# Fitting an antibody Fv to a helical face of TadD

A binder at this site had to cover greasy side chains while accommodating the charged ones beside them. Phenylalanine, leucine and valine shared a largely helical surface with arginine, lysine and glutamate, and burying a charge without a partner is costly. The target was the Flp pilus assembly protein TadD from Actinoplanes campanulatus, possibly a single domain of it.

Target sequence: MRFERHGDPSDLEEAIATGRRVVADSPVDHPDRATILANLGCALHSHAELDEAVTVHEQAVRATPPDDPDLAGRLTDLGGAFIARFQLTGARGDLRTAVRVLRKATR

Starting Fv: VH: QVQLQESGPGLVQPSQSLSITCTVSGFSLTNYDIHWVRQSPGKGLEWLGVIFSWGKTVYNAAFISRLSISKDNSKSQVFFKMNSLQTNDTAIYFCVREGSKDHEERYWGQGTLVTVSA VL: DVLMTQTPLSLPVSLGDQASISCRSSQTLEDWDDDNQLEWYLQKPGQSPKLLIYKASNRASGVPDRFSGSGSGTDFTLKISRVEAADLGVYYCFQDHHSPDTFGGGTKLEIK

A model of the two together, with the target as the first chain:
């Protein structure tokens, strides 16, 4: 969920466009793929593209090894995206999923 | 024992507003979400919206321009208001308590029939 | 919106028959943990809907074991192994995984 430090909306839209292109061009086993996906997910979340943000954060979690120190942060970001979508739409499945994902983040 | 009871006007003329009060007992509105659902011959069961235990509301997009849900926790009452009724808004209107756990049953009021007729 | 398509719309039976009702959703109801967020309700005449099955296959408290739910993703089935008079009414599938909450159109289980 983080902007560039300056927070300009056009910077956010540019970050999303760049992130989508980088994901499309990167191989599935790229060493930085999880980080690329996580950054795109945060930008999408900040832009209120919550369906895509959830999908991309799920991909980031799947691309993160189980023993990676970044996994807890990626699960937290995914949980946050589910909560945001629940708060906007009332989809109760998102709240249930967020609870489970955030519980995993604390292990 | 958990109970929900709807009280509405029964008959409404076209273009007028509908107000229904859901009075609850056996639980606190600060701990449970209340949903509104209607049932009509033409469209069956339709979810209309929710007021969460903490007070936020979410409405079905088809109704958002004319629907308002509010509550008074101290009176154990939830208020449903819908503007600009037409004949196809004739339905049985229910308030429904959301279950707090995975398999906890939702509790439905008995429903109140609202007929929209000239 | 997630479309919930039930078949058949009407299911005439004799008491003691087996009954099978289908529900298809336009989007997957499987969540991140592979749970299927699909419920089945029975509405008897003059009553509010009552929960029969949650998470596609789990019977709610007090529901007889002649009711069983199955399926995953977008395709779900409710089976009644031996229909009794108390089982007559309208059956609805329901999802609250995607907003807005949506119901199937109903299946009327009736004699003959």
């Amino acid at each position: 969920m983080r902007f560039e430090r300056h927070g300009d909306p056009s910077d956010l839209e540019e970050a999303i466009a760049t992130g989508r292109r980088v994901v499309a061009d990167s191989p599935v086993d790229h060493p930085d793929r999880a980080t690329i996906l996580a950054n795109l997910g945060c930008a999408l979340h900040s832009h209120a593209e919550l369906d895509e943000a959830v999908t991309v954060h799920e991909q980031a979690v799947r691309a993160t090894p189980p023993d990676d120190p970044d996994l807890a942060g990626r699960l937290t970001d995914l949980g946050g995206a589910f909560i945001a979508r629940f708060q906007l739409t009332g989809a109760r499945g998102d709240l249930r999923t967020a609870v489970r994902v955030l519980r995993k983040a604390t292990r | 024992q958990v109970q929900l009871q709807e009280s509405g006007p029964g008959l409404v003329q076209p273009s007028q507003s509908l107000s229904i009060t859901c009075t609850v007992s056996g639980f606190s509105l600060t701990n449970y979400d209340i949903h509104w659902v209607r049932q009509s011959p033409g469209k069956g069961l339709e979810w209309l919206g929710v007021i969460f235990s903490w007070g936020k509301t979410v409405y079905n997009a088809a109704f958002i321009s004319r629907l308002s849900i509010s509550k008074d926790n101290s009176k154990s009452q939830v208020f449903f208001k819908m503007n600009s009724l037409q004949t196809n808004d004739t339905a049985i209107y229910f308030c429904v308590r959301e279950g707090s756990k995975d398999h906890e049953e939702r509790y439905w009021g008995q429903g109140t029939l609202v007929t929209v007729s000239a | 919106d997630v479309l919930m398509t039930q078949t058949p719309l009407s299911l005439p039976v004799s008491l003691g028959d087996q009954a099978s009702i289908s529900c298809r959703s336009s989007q997957t109801l499987e969540d991140w943990d592979d749970d299927n967020q699909l419920e089945w309700y029975l509405q008897k005449p003059g009553q509010s809907p009552k929960l029969l099955i949650y998470k596609a296959s789990n019977r709610a408290s007090g529901v007889p074991d002649r009711f069983s739910g199955s399926g995953s993703g977008t395709d779900f089935t409710l089976k009644i192994s031996r229909v009794e008079a108390a089982d007559l009414g309208v059956y609805y599938c329901f999802q609250d995984h995607h907003s807005p909450d949506t119901f199937g159109g109903g299946t009327k289980l009736e004699i003959k």

All structures here were modelled, so every binding effect is a prediction, not a measurement. H: and L: mark the binder's heavy and light chains, each numbered sequentially, and unprefixed residues belong to the target. Each round was compared with the parent, the best design up to that point.

## Round 1: L:His98 to Trp

When L:His98 was replaced by Trp, predicted binding went down. The histidine, in CDR-L3, had only grazed Ala91, and the variant could not be docked reliably. The larger ring may have lacked room beside this target loop.

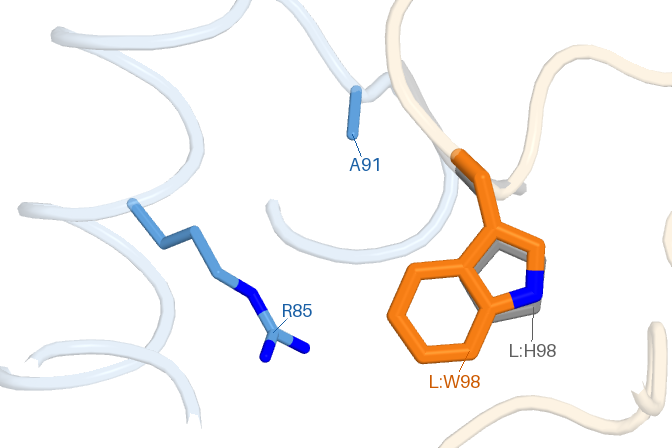
L:His98 to Trp near Arg85 and Ala91, overlaid on the parent's pose, with the old side chain gray, the new one orange and target residues blue. Throughout, dashed lines are the polar contacts of just the one model drawn; the text goes by what most predictions agree on, which may be fewer bonds.

## Round 2: H:Arg106 to Tyr

Introduced into CDR-H3, H:Arg106 to Tyr compromised the predicted affinity. The arginine had sat near Arg92, so removing it should have relieved repulsion, yet no dependable pose emerged. The contacts did not explain the loss.

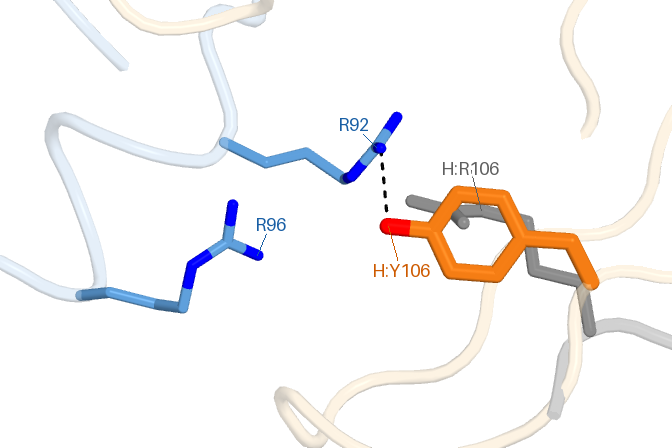
H:Arg106 to Tyr, shown with Arg92 and Arg96.

## Round 3: L:Asp33 to Phe

The sequence containing L:Asp33 to Phe was predicted to bind more tightly, and became the parent. In CDR-L1, the aspartate had formed a salt bridge with Arg100. Phenylalanine gave that up but lay against Thr97, Arg100 and Val101, while neighbouring L:Trp32 exchanged Lys104 for Arg62. Covering this helix's nonpolar atoms was apparently worth more than an ion pair competing with water.

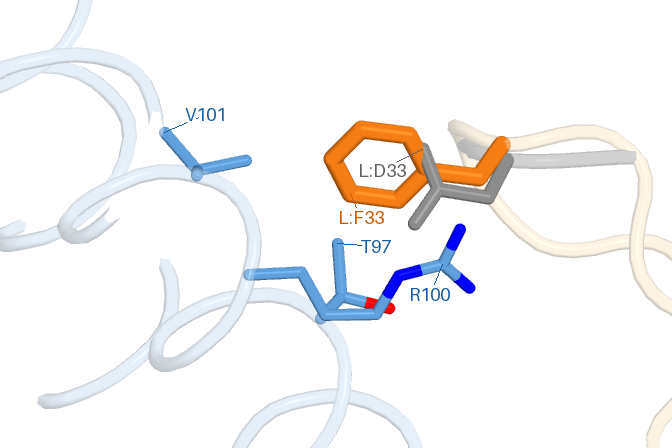
L:Asp33 to Phe beside Thr97, Arg100 and Val101.

## Round 4: L:His98 to Gly

Against the parent, the computed outcome for L:His98 to Gly was a gain, and it was kept. Glycine still only brushed Ala91, but contacts shifted elsewhere. H:Phe52 and H:Trp54 reached Leu95, while H:Lys56 left Gln87 and H:Val58 left Thr89. Arg92 gained packing from H:His35 and lost it from H:Glu98. Less bulk or a more flexible backbone may have let the Fv settle differently.

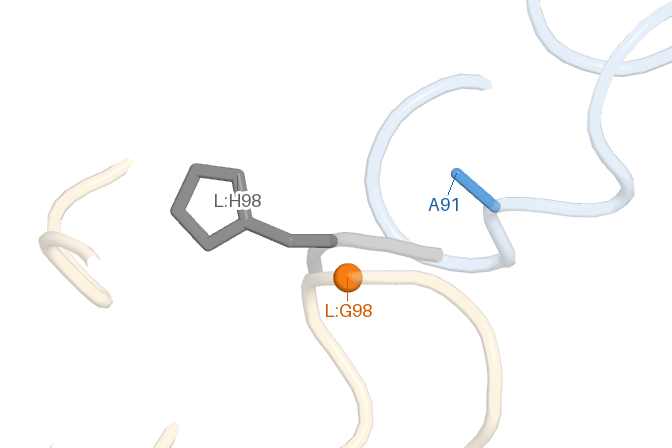
L:His98 to Gly next to Ala91.

## Round 5: H:His35 to Trp and L:Ser99 to Leu

With H:His35 changed to Trp and L:Ser99 to Leu, predicted binding fell sharply and no credible pose remained. The CDR-H1 histidine had rested on Arg92. The CDR-L3 serine had touched Ala91 and hydrogen-bonded to the Thr89 backbone, which a leucine side chain cannot do. Both replacements added bulk, and neither could be blamed alone.

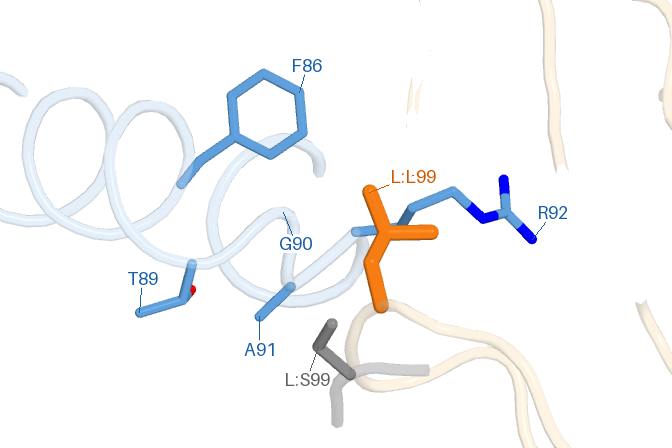
L:Ser99 to Leu, overlaid on the parent's pose, with Phe86 and the Thr89 to Arg92 stretch.

## Round 6: L:Phe33 to Tyr

Introducing Tyr for L:Phe33 severely weakened the modelled affinity. Phenylalanine had covered Thr97, Arg100 and Val101, whereas the variant had no trustworthy pose. The added hydroxyl may have been crowded, or buried without a partner.

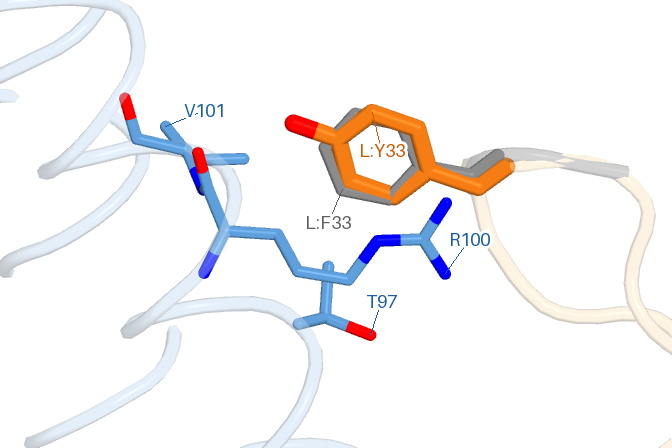
L:Phe33 to Tyr with Thr97, Arg100 and Val101.

## Round 7: H:Phe52 to Tyr and L:Phe33 to Trp

The sequence carrying H:Phe52 to Tyr and L:Phe33 to Trp was expected to bind far more loosely. H:Phe52, in CDR-H2, had packed against Phe86 and Leu95, and L:Phe33 against the helix around Arg100. The variant's placement was uncertain. Larger, more polar rings may have fitted poorly, though their separate effects were unknown.

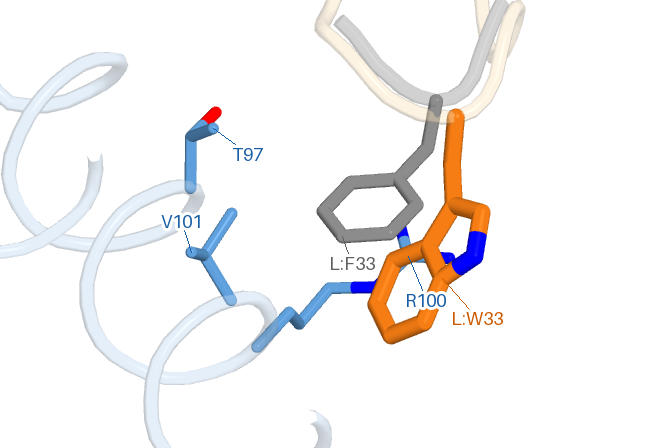
L:Phe33 to Trp, overlaid on the parent's pose, beside Thr97, Arg100 and Val101.

## Round 8: H:Lys56 to Asn and H:Glu98 to Ile

The predicted outcome for H:Lys56 to Asn with H:Glu98 to Ile was a wash, so the parent stayed. The CDR-H2 lysine had leaned on Phe86, and the CDR-H3 glutamate had formed a salt bridge with Arg92. Neither new residue held a steady contact, although L:Trp32 picked up Phe82. The lost interactions were perhaps minor, or offset.

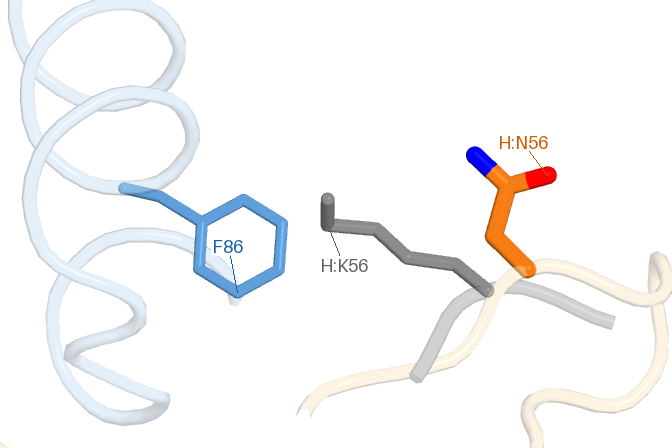
H:Lys56 to Asn beside Phe86.

## Round 9: L:Ser99 to Trp

When L:Ser99 became Trp, computed binding dropped. The Thr89 backbone hydrogen bond and Ala91 contact disappeared, and the indole lay on Arg92, Leu95 and Arg96 in a different pose. The new packing apparently did not repay the loss of a small polar anchor.

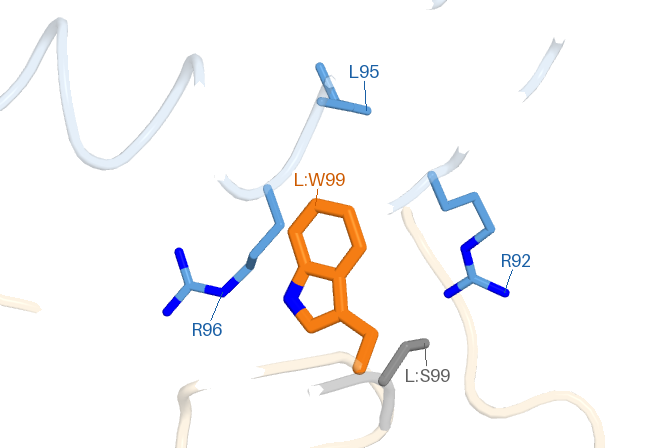
L:Ser99 to Trp with Arg92, Leu95 and Arg96, the parent overlaid on the variant's pose.

## Round 10: H:Lys56 to Tyr and L:Trp32 to Tyr

Introduced together, H:Lys56 to Tyr and L:Trp32 to Tyr greatly improved the predicted affinity, giving a new parent. H:Tyr56 met Phe86 as lysine had, now ring against ring. In CDR-L1, L:Tyr32 kept Glu58, Leu78 and Val101, released Val61 and Arg62, and gained Thr97, while L:Phe33 reached Lys104. Aromatic packing on Phe86, a better-fitting CDR-L1, or both could have been responsible.

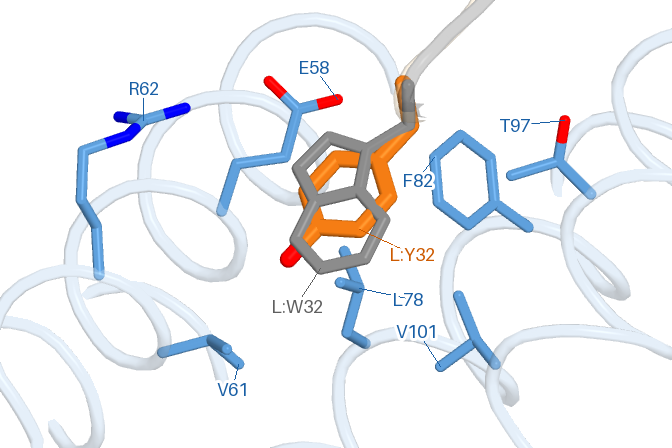
L:Trp32 to Tyr among Glu58, Val61, Arg62, Leu78, Phe82, Thr97 and Val101.

## Round 11: H:Glu98 to Met

The sequence containing H:Glu98 to Met was predicted to bind about as tightly as the parent, which was retained. Methionine lost the Arg92 salt bridge and found no lasting contact. As in round 8, that bridge seemed dispensable, perhaps because L:Asp96 and L:Asp101 also paired with Arg92.

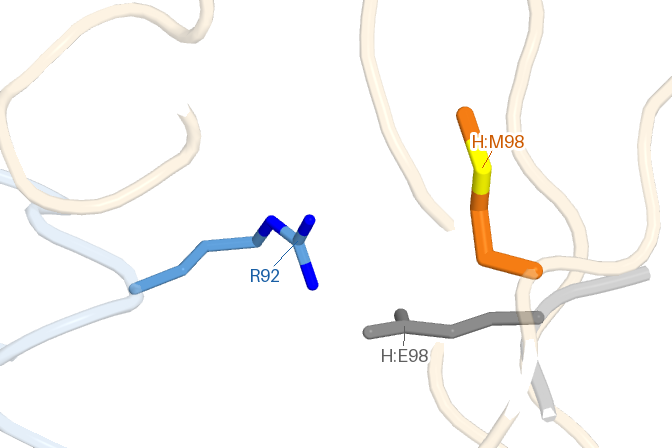
H:Glu98 to Met near Arg92.

## Round 12: L:Ser99 to Phe

For L:Ser99 to Phe, the modelled outcome was a large loss. The pose changed, with the ring on Arg92 and Arg96 and the serine's contacts to Thr89 and Ala91 gone. Like Leu and Trp, Phe was probably too bulky to replace a hydroxyl tucked against the target's backbone.

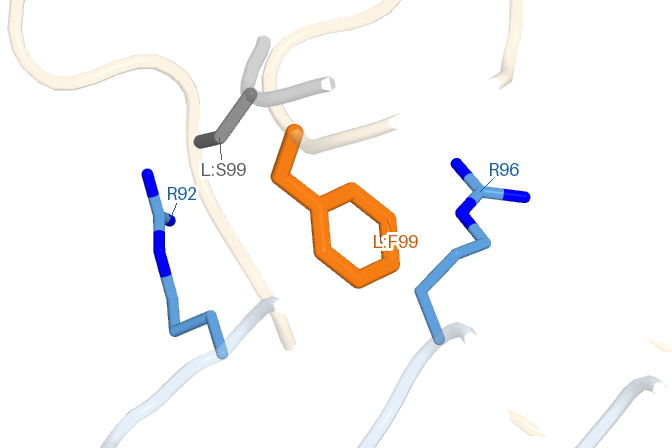
L:Ser99 to Phe with Arg92 and Arg96, the parent overlaid on the variant's pose.

## Round 13: L:Gly98 to Trp

With Trp in place of L:Gly98, predicted binding fell steeply. Glycine had scarcely met Ala91, yet the variant could not be placed with confidence. Together with rounds 1 and 4, this suggested that a position making little contact could still be short of space.

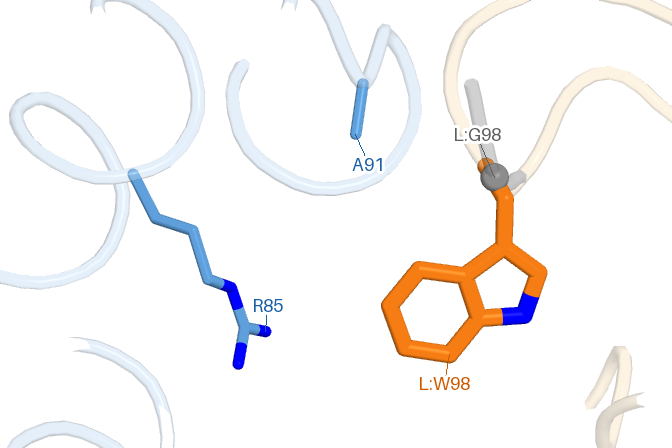
L:Gly98 to Trp, overlaid on the parent's pose, near Arg85 and Ala91.

## Round 14: L:Phe33 to Asp

Introduced into this parent, L:Phe33 to Asp badly compromised the computed affinity. The ring had spanned Thr97, Arg100, Val101 and Lys104, and no reliable pose survived its removal. Although the starting design had docked with aspartate here, the interface now seemed to depend on nonpolar packing at this spot.

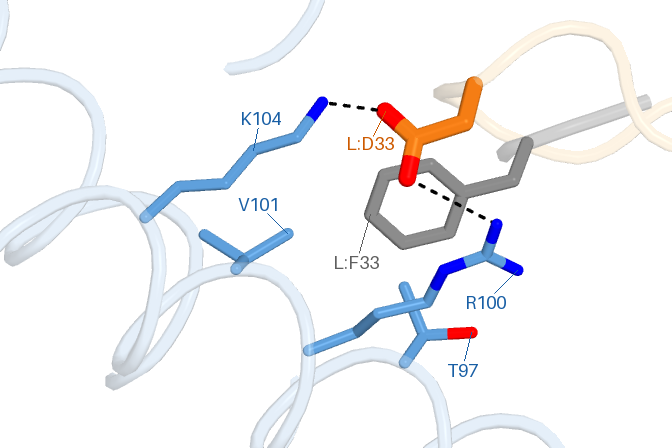
L:Phe33 to Asp with Thr97, Arg100, Val101 and Lys104.

## Round 15: H:Trp54 to Leu

The sequence with H:Trp54 to Leu was expected to bind much more loosely. The CDR-H2 tryptophan had rested on Leu95, while leucine kept no stable contact. Being hydrophobic was apparently not enough without the indole's reach.

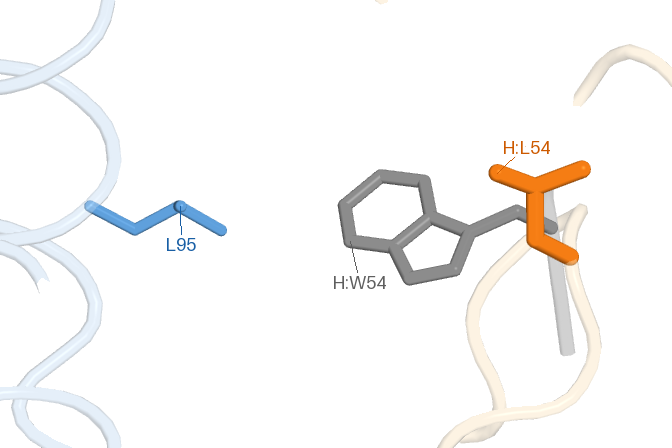
H:Trp54 to Leu beside Leu95.

## Round 16: L:Tyr32 to Asn

Relative to the parent, the predicted outcome for L:Tyr32 to Asn was a heavy loss. Tyrosine had lain against Glu58, Leu78, Thr97 and Val101, and the variant had no convincing pose. A small amide probably could not cover the patch that both Trp and Tyr had occupied.

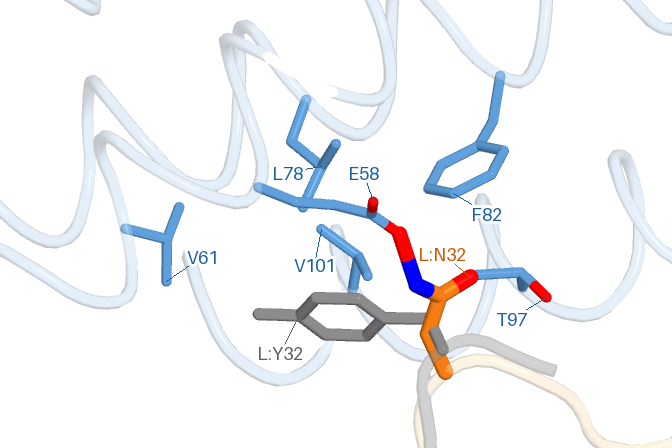
L:Tyr32 to Asn among Glu58, Val61, Leu78, Phe82, Thr97 and Val101.

## The resulting design

The best design was the parent from round 10, carrying H:Tyr56, L:Tyr32, L:Phe33 and L:Gly98. Its interface was modelled with confidence, and it was predicted to bind far better than the start.

Final Fv: VH: QVQLQESGPGLVQPSQSLSITCTVSGFSLTNYDIHWVRQSPGKGLEWLGVIFSWGYTVYNAAFISRLSISKDNSKSQVFFKMNSLQTNDTAIYFCVREGSKDHEERYWGQGTLVTVSA VL: DVLMTQTPLSLPVSLGDQASISCRSSQTLEDYFDDNQLEWYLQKPGQSPKLLIYKASNRASGVPDRFSGSGSGTDFTLKISRVEAADLGVYYCFQDHGSPDTFGGGTKLEIK

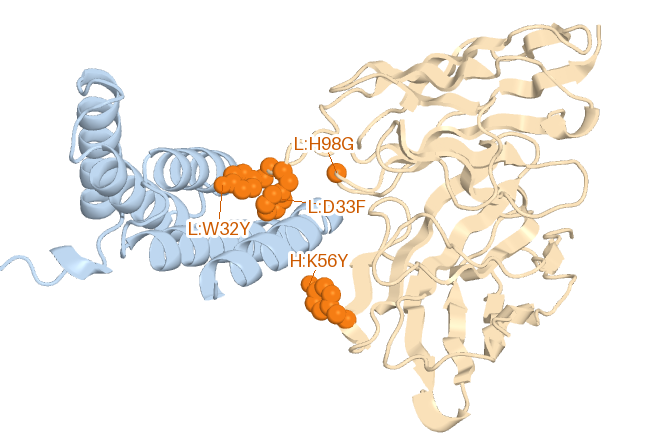
The whole final complex, with the target pale blue, the binder pale orange and side chains that differ from the start as orange spheres.

## What this target wants from a binder

The predictions favored aromatic cover on both sides of a charged centre. On the CDR-L1 side, that meant a ring such as L:Tyr32 over Leu78 and Val101, and specifically Phe at L:33 along the helix from Thr97 to Lys104. On the CDR-H2 side, H:Trp54 reached Leu95, H:Phe52 touched both Leu95 and Phe86, and H:Tyr56 lay on Phe86, although its benefit was never separated from that of L:Tyr32.

In the centre, L:Asp96 paired with Arg92 and Arg96 and bonded to the Gly93 backbone, while L:Asp101 also engaged Arg92. Neither was varied, so their importance was inferred from structure alone. The H:Glu98 salt bridge appeared optional.

Near the target's Thr89 to Ala91 stretch, the predictions favored small residues, with Gly at L:98 and a hydrogen-bonding Ser at L:99. They argued against bulk at either position, against shrinking L:Tyr32 or H:Trp54, and against Tyr or Asp at L:33. They also disfavored Tyr at H:106, even though the arginine there sat beside a like charge.